# Fitting a nanobody around a phenylalanine

A phenylalanine sits on a loop of our target, a thioredoxin family protein from Comamonas, and the starting nanobody gathers framework and CDR side chains around its ring. Every structure here, and every gain, loss or tie, comes from computation rather than measurement.

Target: MSMGTRPGTTLWQPITDCADLQTRLPSAPTALVLWGGTHCGVCQAIAPRLAAMAAEHFPQLPLLYVDCQATPAACAQYGVFTLPVLRLYVNGHSALEYARAFGVAQVQQEVAAVLARLAALED

Starting nanobody: EVQLVESGGGLVQPGGSLRLSCAASGRTEGIKQMGWFRQAPGKGRELVASIYIDGDDAYYPDSVEGRFTISRDNAKRMVYLQMNSLRAEDTAVYYCAAKSVLVGGTFSVYWGQGTQVTVSS

Structure prediction before any mutation:
Amino acid sequence: MSMGTRPGTTLWQPITDCADLQTRLPSAPTALVLWGGTHCGVCQAIAPRLAAMAAEHFPQLPLLYVDCQATPAACAQYGVFTLPVLRLYVNGHSALEYARAFGVAQVQQEVAAVLARLAALED
Amino acid sequence: EVQLVESGGGLVQPGGSLRLSCAASGRTEGIKQMGWFRQAPGKGRELVASIYIDGDDAYYPDSVEGRFTISRDNAKRMVYLQMNSLRAEDTAVYYCAAKSVLVGGTFSVYWGQGTQVTVSS
């Protein structure tokens, strides 16, 4: 499955190698990671809504997608036991985690708060 | 300091059944999820089934859906995997895993040593 990558990282970028994820997360100031799969209906329903929200409100936030059926090691290594799982990483550390059921509005509000706090610390 | 011990693996013919057991011991109070992963030779470890300890909400990938059932007995600190309609492609080492929330909100994943399941005619 190919997801397009664009400047400003407004679309889900597929992760097809666990080592790539291990390298990218510590290097990125922030990243939003969704673990899902082709047979996870909730994942398929929420993924495009999350991408649309992020494109509108957080155009510089990288969006990374891991298909746990295609790249199972990237799910096992990151302690993903159910689907979907969504995490906001800050400098390689999980700052927010959502699993089982969550809404896009909740994610938007909480991600915005974390990013605002990080921006304040830069000053 | 969670210890997980698997049992129940073995040799079985295609179409057969096995039941795996996982006993958890040590400081198990922080465990939120448990599951089974498997690793075939030359492949990465993959999730097979998982369950939240506080309920019966379970996850299965398509490859085992309808054939495998995860269950738990919290009083005995046990998790089980009932495997039915086994196929050759189910041959792997099966690992029990537990996800525990640590002080400060981080988590740790604990693994058992694994039990071999071999499906062959």
């Amino acid at each position: 499955m190919s997801m397009g990558t664009r400047p400003g990282t407004t679309l889900w970028q597929p992760i097809t190698d666990c080592a790539d994820l291990q390298t990218r997360l510590p290097s990125a100031p922030t990243a939003l990671v969704l673990w899902g799969g082709t047979h996870c209906g909730v994942c398929q329903a929420i993924a495009p809504r999350l991408a649309a929200m992020a494109a509108e409100h957080f155009p510089q936030l990288p969006l990374l997608y891991v298909d746990c059926q295609a790249t199972p090691a990237a799910c096992a290594q990151y302690g993903v036991f159910t689907l979907p799982v969504l995490r906001l990483y800050v400098n390689g550390h999980s700052a927010l985690e959502y699993a089982r059921a969550f809404g896009v509005a909740q994610v938007q509000q909480e991600v915005a708060a974390v990013l605002a706090r990080l921006a304040a610390l830069e000053d | 300091e969670v210890q997980l011990v698997e049992s129940g693996g073995g040799l079985v013919q295609p179409g057969g059944s096995l039941r795996l057991s996982c006993a958890a011991s040590g400081r198990t109070e922080g465990i939120k999820q448990m599951g089974w992963f498997r690793q075939a030779p030359g492949k990465g470890r993959e999730l097979v089934a998982s369950i939240y300890i506080d309920g019966d909400d379970a996850y299965y990938p398509d490859s085992v859906e309808g054939r495998f059932t995860i269950s738990r007995d919290n009083a005995k600190r046990m998790v089980y995997l009932q495997m039915n309609s086994l196929r050759a492609e189910d041959t792997a080492v099966y690992y029990c895993a537990a996800k525990s929330v640590l002080v400060g909100g981080t988590f740790s994943v604990y693994w058992g040593q694994g039990t071999q399941v071999t499906v062959s005619s």

Numbering runs sequentially along each chain, without an antibody scheme, and that phenylalanine is the target's F81. Each round mutates the running best nanobody.

## Around the F81 loop

Problem: With S50F in CDR2, would you predict a stronger or weaker binder?

Solution: Much weaker. The binder's S50 lies against target F81 and hydrogen-bonds to its backbone. Phenylalanine cannot make that bond and probably lacks room, and the variant has no reliable binding pose.

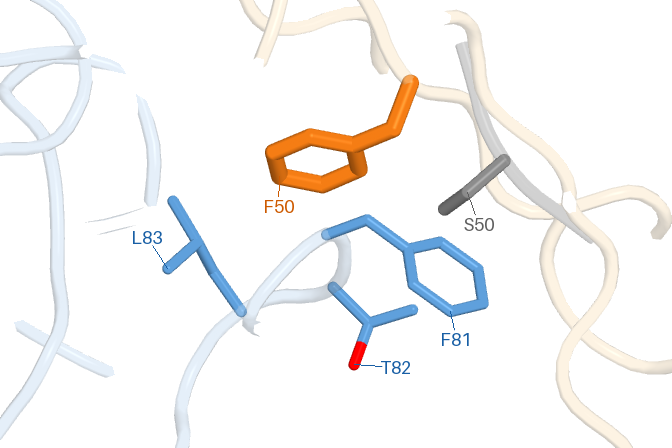
S50F beside target F81, T82 and L83, with the old side chain gray, the new one orange and target residues blue. The close-ups each come from a single predicted structure, whose polar contacts are dashed; a bond that most other predictions lack is treated as absent in the text.

Problem: Where is the G35L variant, altered in CDR1, predicted to land relative to the running best?

Solution: Far below it. Binder G35 only grazes target F81, and with leucine no convincing complex emerges. The space left by glycine may be space the ring needs.

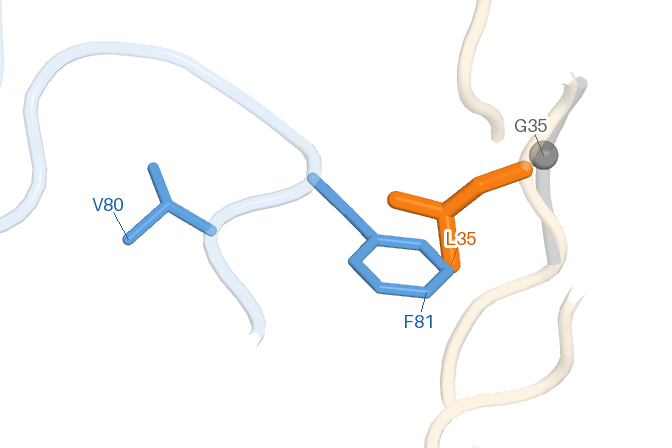
G35L, laid onto the earlier design's pose, near target V80 and F81.

Problem: What does Y59F, in CDR2, do to predicted affinity?

Solution: It leaves it about the same. Both rings rest on target T82 and L83, so the hydroxyl seems dispensable. The running best keeps Y59.

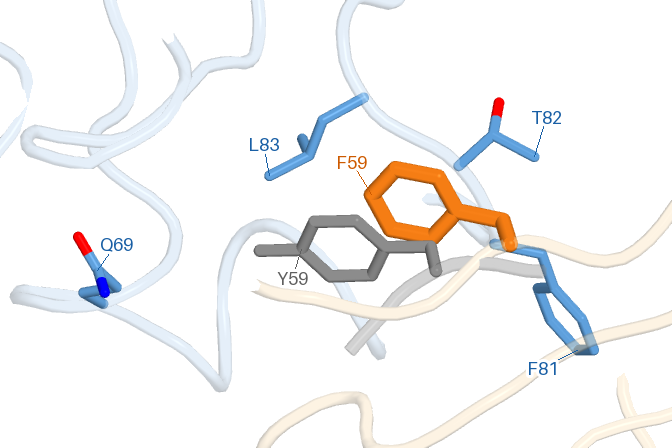
Y59F with target Q69, F81, T82 and L83.

Problem: Does A97F, at the base of CDR3, improve modelled binding?

Solution: No, it is a large regression. The binder's alanine meets target F81 with just a methyl group. A whole ring likely competes for the same space, and the variant finds no dependable pose.

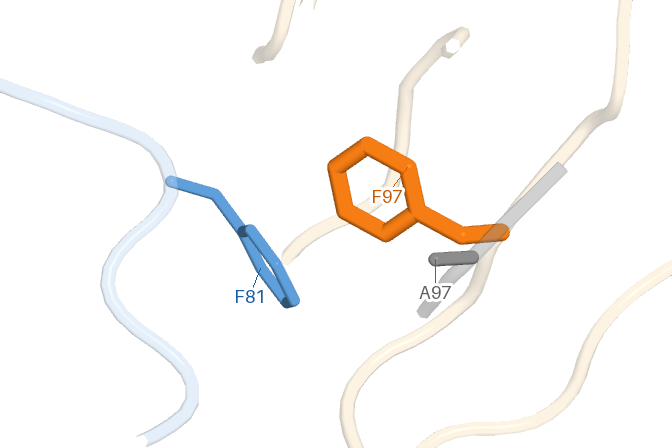
A97F beside target F81.

Problem: Does Y59T raise predicted binding?

Solution: It lowers it. Threonine still touches target T82 but loses L83. Since phenylalanine is tolerated here, the ring's reach appears to matter more than a hydroxyl. The starting design remains the running best.

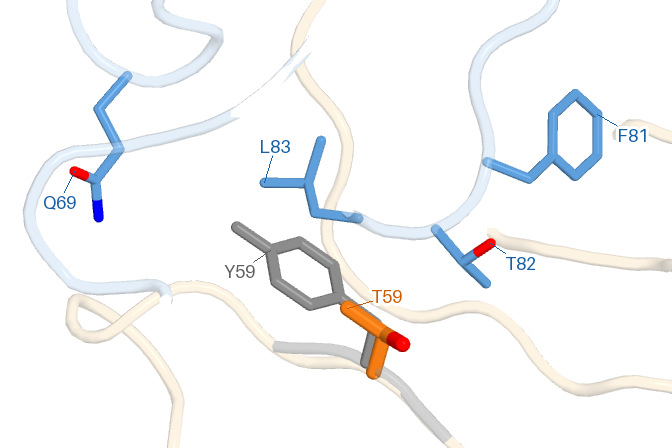
Y59T with target Q69, F81, T82 and L83.

## The CDR3 edge and the F81 pocket

Problem: Is predicted binding diminished by T106L, in CDR3?

Solution: No, it is enhanced. Binder T106 has no lasting target contact, and leucine merely brushes target S94. So light a touch hardly explains the gain, but T106L joins the running best.

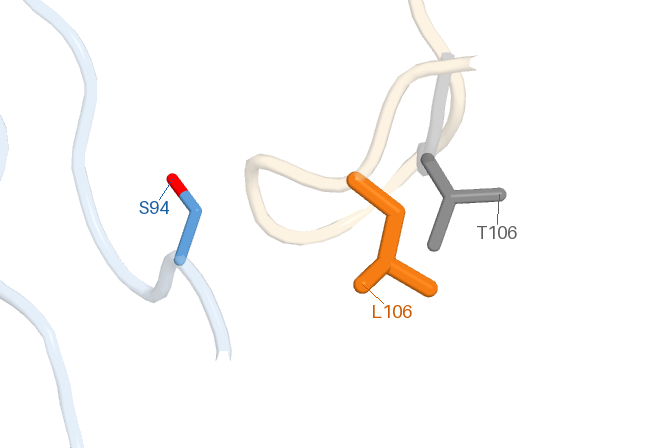
T106L near target S94.

Problem: Would you expect S50D to make a stronger or weaker binder?

Solution: Much weaker, with no trustworthy pose. Aspartate is polar and far smaller than phenylalanine, yet it would bring a charge against target F81. Serine's small, neutral hydroxyl seems better suited to that backbone hydrogen bond.

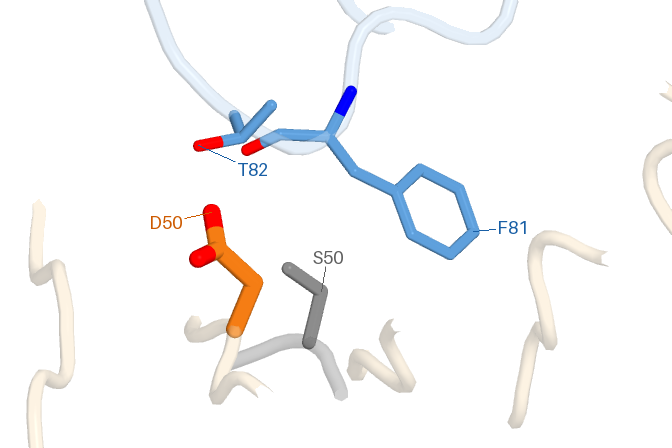
S50D beside target F81 and T82.

Problem: Where does G35F land in the predictions, relative to the running best?

Solution: Far below it. Glycine's faint contact with target F81 gives way to an uncertain complex. Aromatic and aliphatic replacements fare alike, which points to bulk as the trouble.

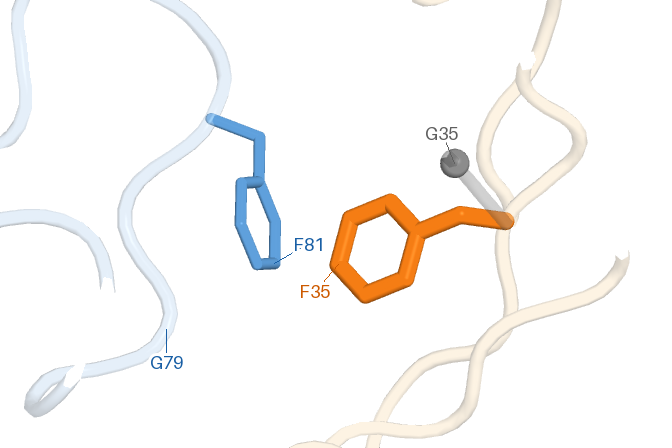
G35F near target G79 and F81.

Problem: What do S50R and the CDR3 mutation F107W together do to predicted affinity?

Solution: They reduce it sharply. Beforehand, binder S50 holds the target's F81 backbone and binder F107 leans on target Y78, G79 and R87; afterward, no pose is credible. Earlier rounds make S50R the likelier cause, but F107W cannot be judged separately. The running best still carries only T106L.

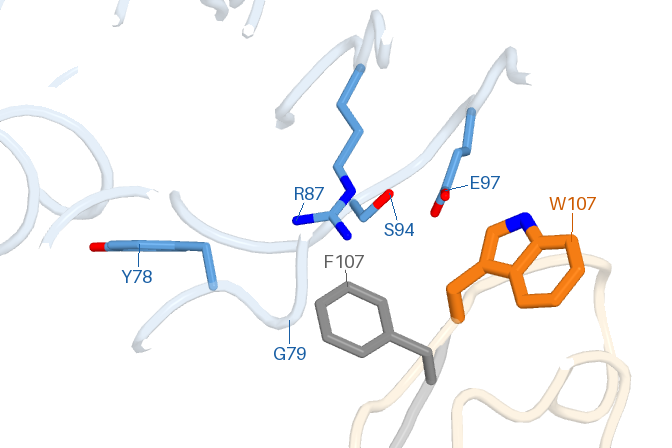
F107W with target Y78, G79, R87, S94 and E97.

## R100 and the strand from S94 to Y98

Problem: Does Y52F, in CDR2, improve modelled binding?

Solution: Yes, it does. Tyrosine lies against target R100, and phenylalanine keeps that contact while adding target T82. Elsewhere, the binder's framework R45 now meets target A76. Shedding the hydroxyl may let the ring settle more snugly, and Y52F is carried forward.

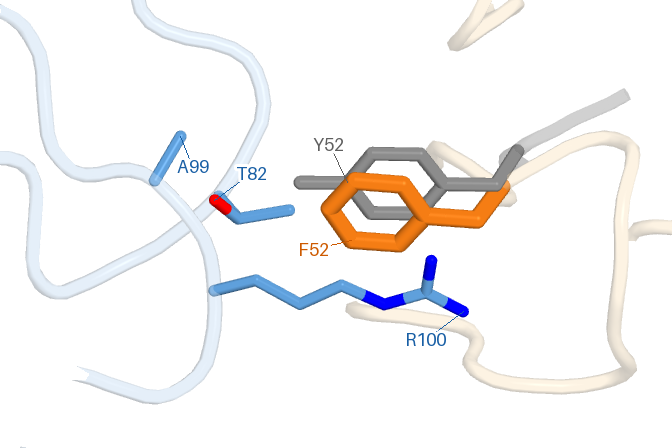
Y52F with target T82, A99 and R100.

Problem: Do G104L and G105R, both in CDR3, raise predicted binding?

Solution: They don't; it is essentially flat. Binder G104 skims target S94 and A95, whereas leucine makes no steady contact. G105 hydrogen-bonds through its backbone to target S94. Arginine instead lies along target L96 and Y98, pairs backbones with E97 and forms a salt bridge with E110, on a helix.

Binder L106 also gains target A95, while binder F107 loses target R87. Gains and losses may cancel, and neither mutation is kept.

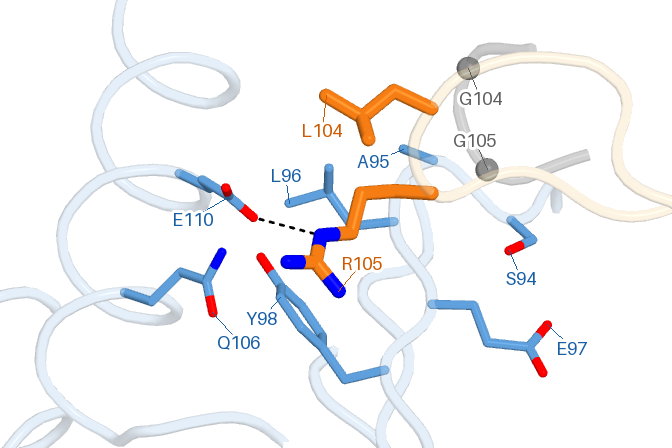
G104L and G105R along target S94 to Y98, with Q106 and E110.

Problem: Is modelled binding diminished by K99R, in CDR3?

Solution: Yes, diminished. Both side chains touch target F81, hydrogen-bond to the G79 backbone and form a salt bridge with E97, close to the like-charged R87. The losses lie elsewhere: binder R45 leaves target A76, and hydrogen bonds from binder D62 to target H39 and binder G105 to target S94 disappear. Arginine's broader tip may nudge the whole nanobody, so K99 stays.

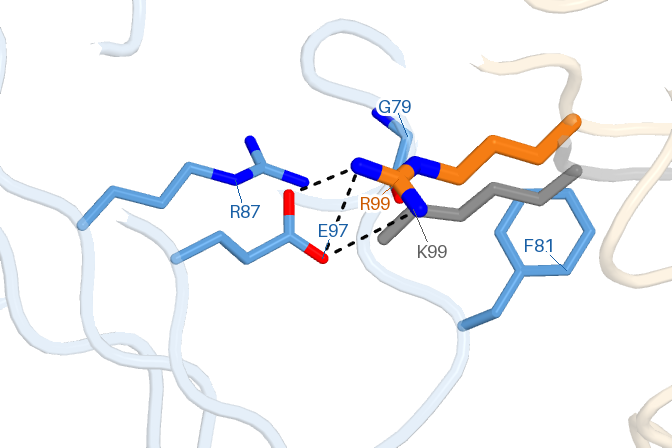
K99R with target G79, F81, R87 and E97.

## CDR2 and CDR3 across the site

Problem: With G55D in CDR2 and G105R in CDR3, would you predict a stronger or weaker binder?

Solution: Stronger. Binder G55 has no stable contact, but aspartate forms a salt bridge with target R100, while binder D57 loses its own. R105 trades glycine's bond to target S94 for contacts along L96, E97 and Y98, hydrogen bonds to the E97 backbone and a salt bridge with E110. Again, binder L106 gains target A95 and binder F107 loses target R87.

Each new charge faces an opposite one, which plausibly helps, but neither mutation is tested alone, so the credit belongs to the pair. Both join the running best.

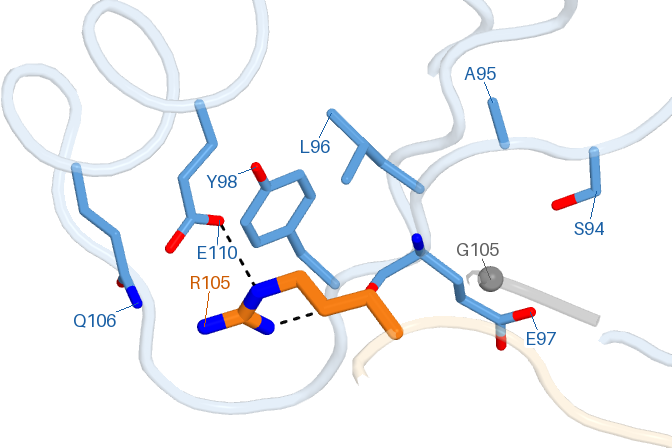
G105R along target S94 to Y98, with Q106 and E110.

Problem: Where is the S50I variant predicted to land relative to the running best?

Solution: Far below it, without a reliable pose. Isoleucine might seem a natural neighbour for target F81, but it gives up serine's hydrogen bond to that residue's backbone. Every replacement tried here is larger than serine and lacks its hydroxyl, so size and bonding may both matter.

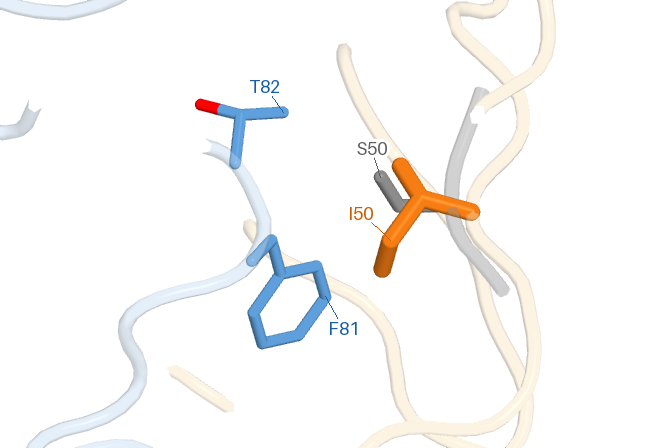
S50I beside target F81 and T82.

Problem: What do K99R and G104P, both in CDR3, do to predicted affinity?

Solution: They reduce it. Arginine keeps target F81 and the E97 salt bridge and is no longer close to R87, but it loses lysine's hydrogen bond to the G79 backbone. Neither glycine nor proline at binder position 104 steadily touches the target, and binder R105 no longer packs against target E97. K99R is already unfavorable alone, so proline's share is unclear. Neither mutation is kept.

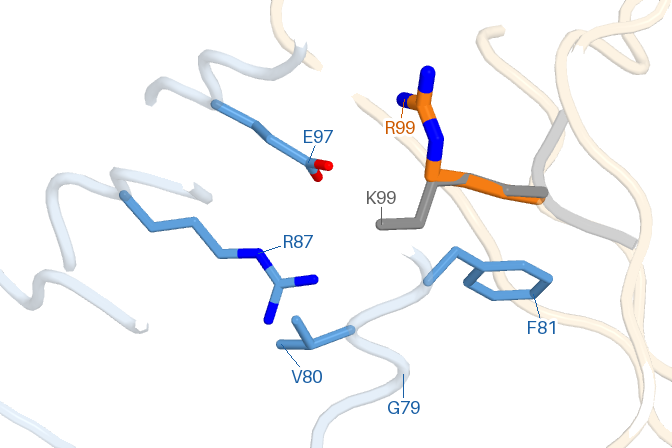
K99R with target G79, V80, F81, R87 and E97.

## The whole interface

The best design carries Y52F, G55D, G105R and T106L. It is predicted to bind far better than the starting nanobody, with a confidently modelled interface.

Final nanobody: EVQLVESGGGLVQPGGSLRLSCAASGRTEGIKQMGWFRQAPGKGRELVASIFIDDDDAYYPDSVEGRFTISRDNAKRMVYLQMNSLRAEDTAVYYCAAKSVLVGRLFSVYWGQGTQVTVSS

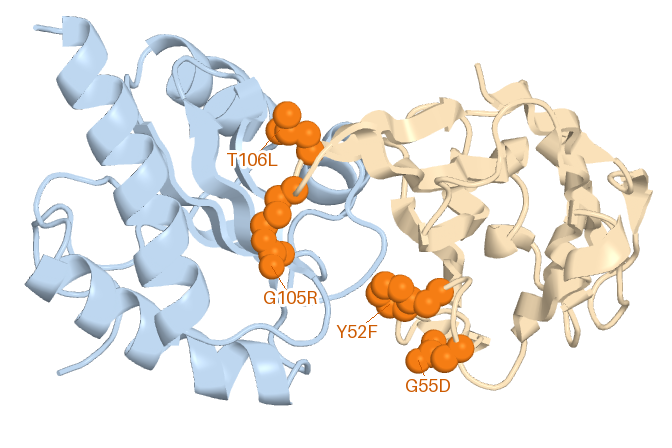
The final complex, with the target pale blue, the binder pale orange and side chains that differ from the start as orange spheres.

The predictions favor a close-fitting pocket for target F81, lined by binder Q33, F37, L47, S50, A97, K99 and V109. Within it, they favor glycine at 35, alanine at 97 and serine at 50, whose hydroxyl can bond to the target backbone. At 99 they prefer lysine to arginine for reaching target G79 and E97.

Around the pocket, they favor an aromatic ring at binder position 59 over target T82 and L83, and phenylalanine at 52 against T82 and R100. Target R100 pairs with binder aspartates at 54 and 55, while the target strand and E110 take an arginine at 105, though the evidence supports D55 and R105 only together. Leucine is preferred at 106, beside target A95.

What the predictions chiefly warn against is added bulk at binder positions 35, 50 and 97, charge at 50, and swapping the ring at 59 for a short side chain.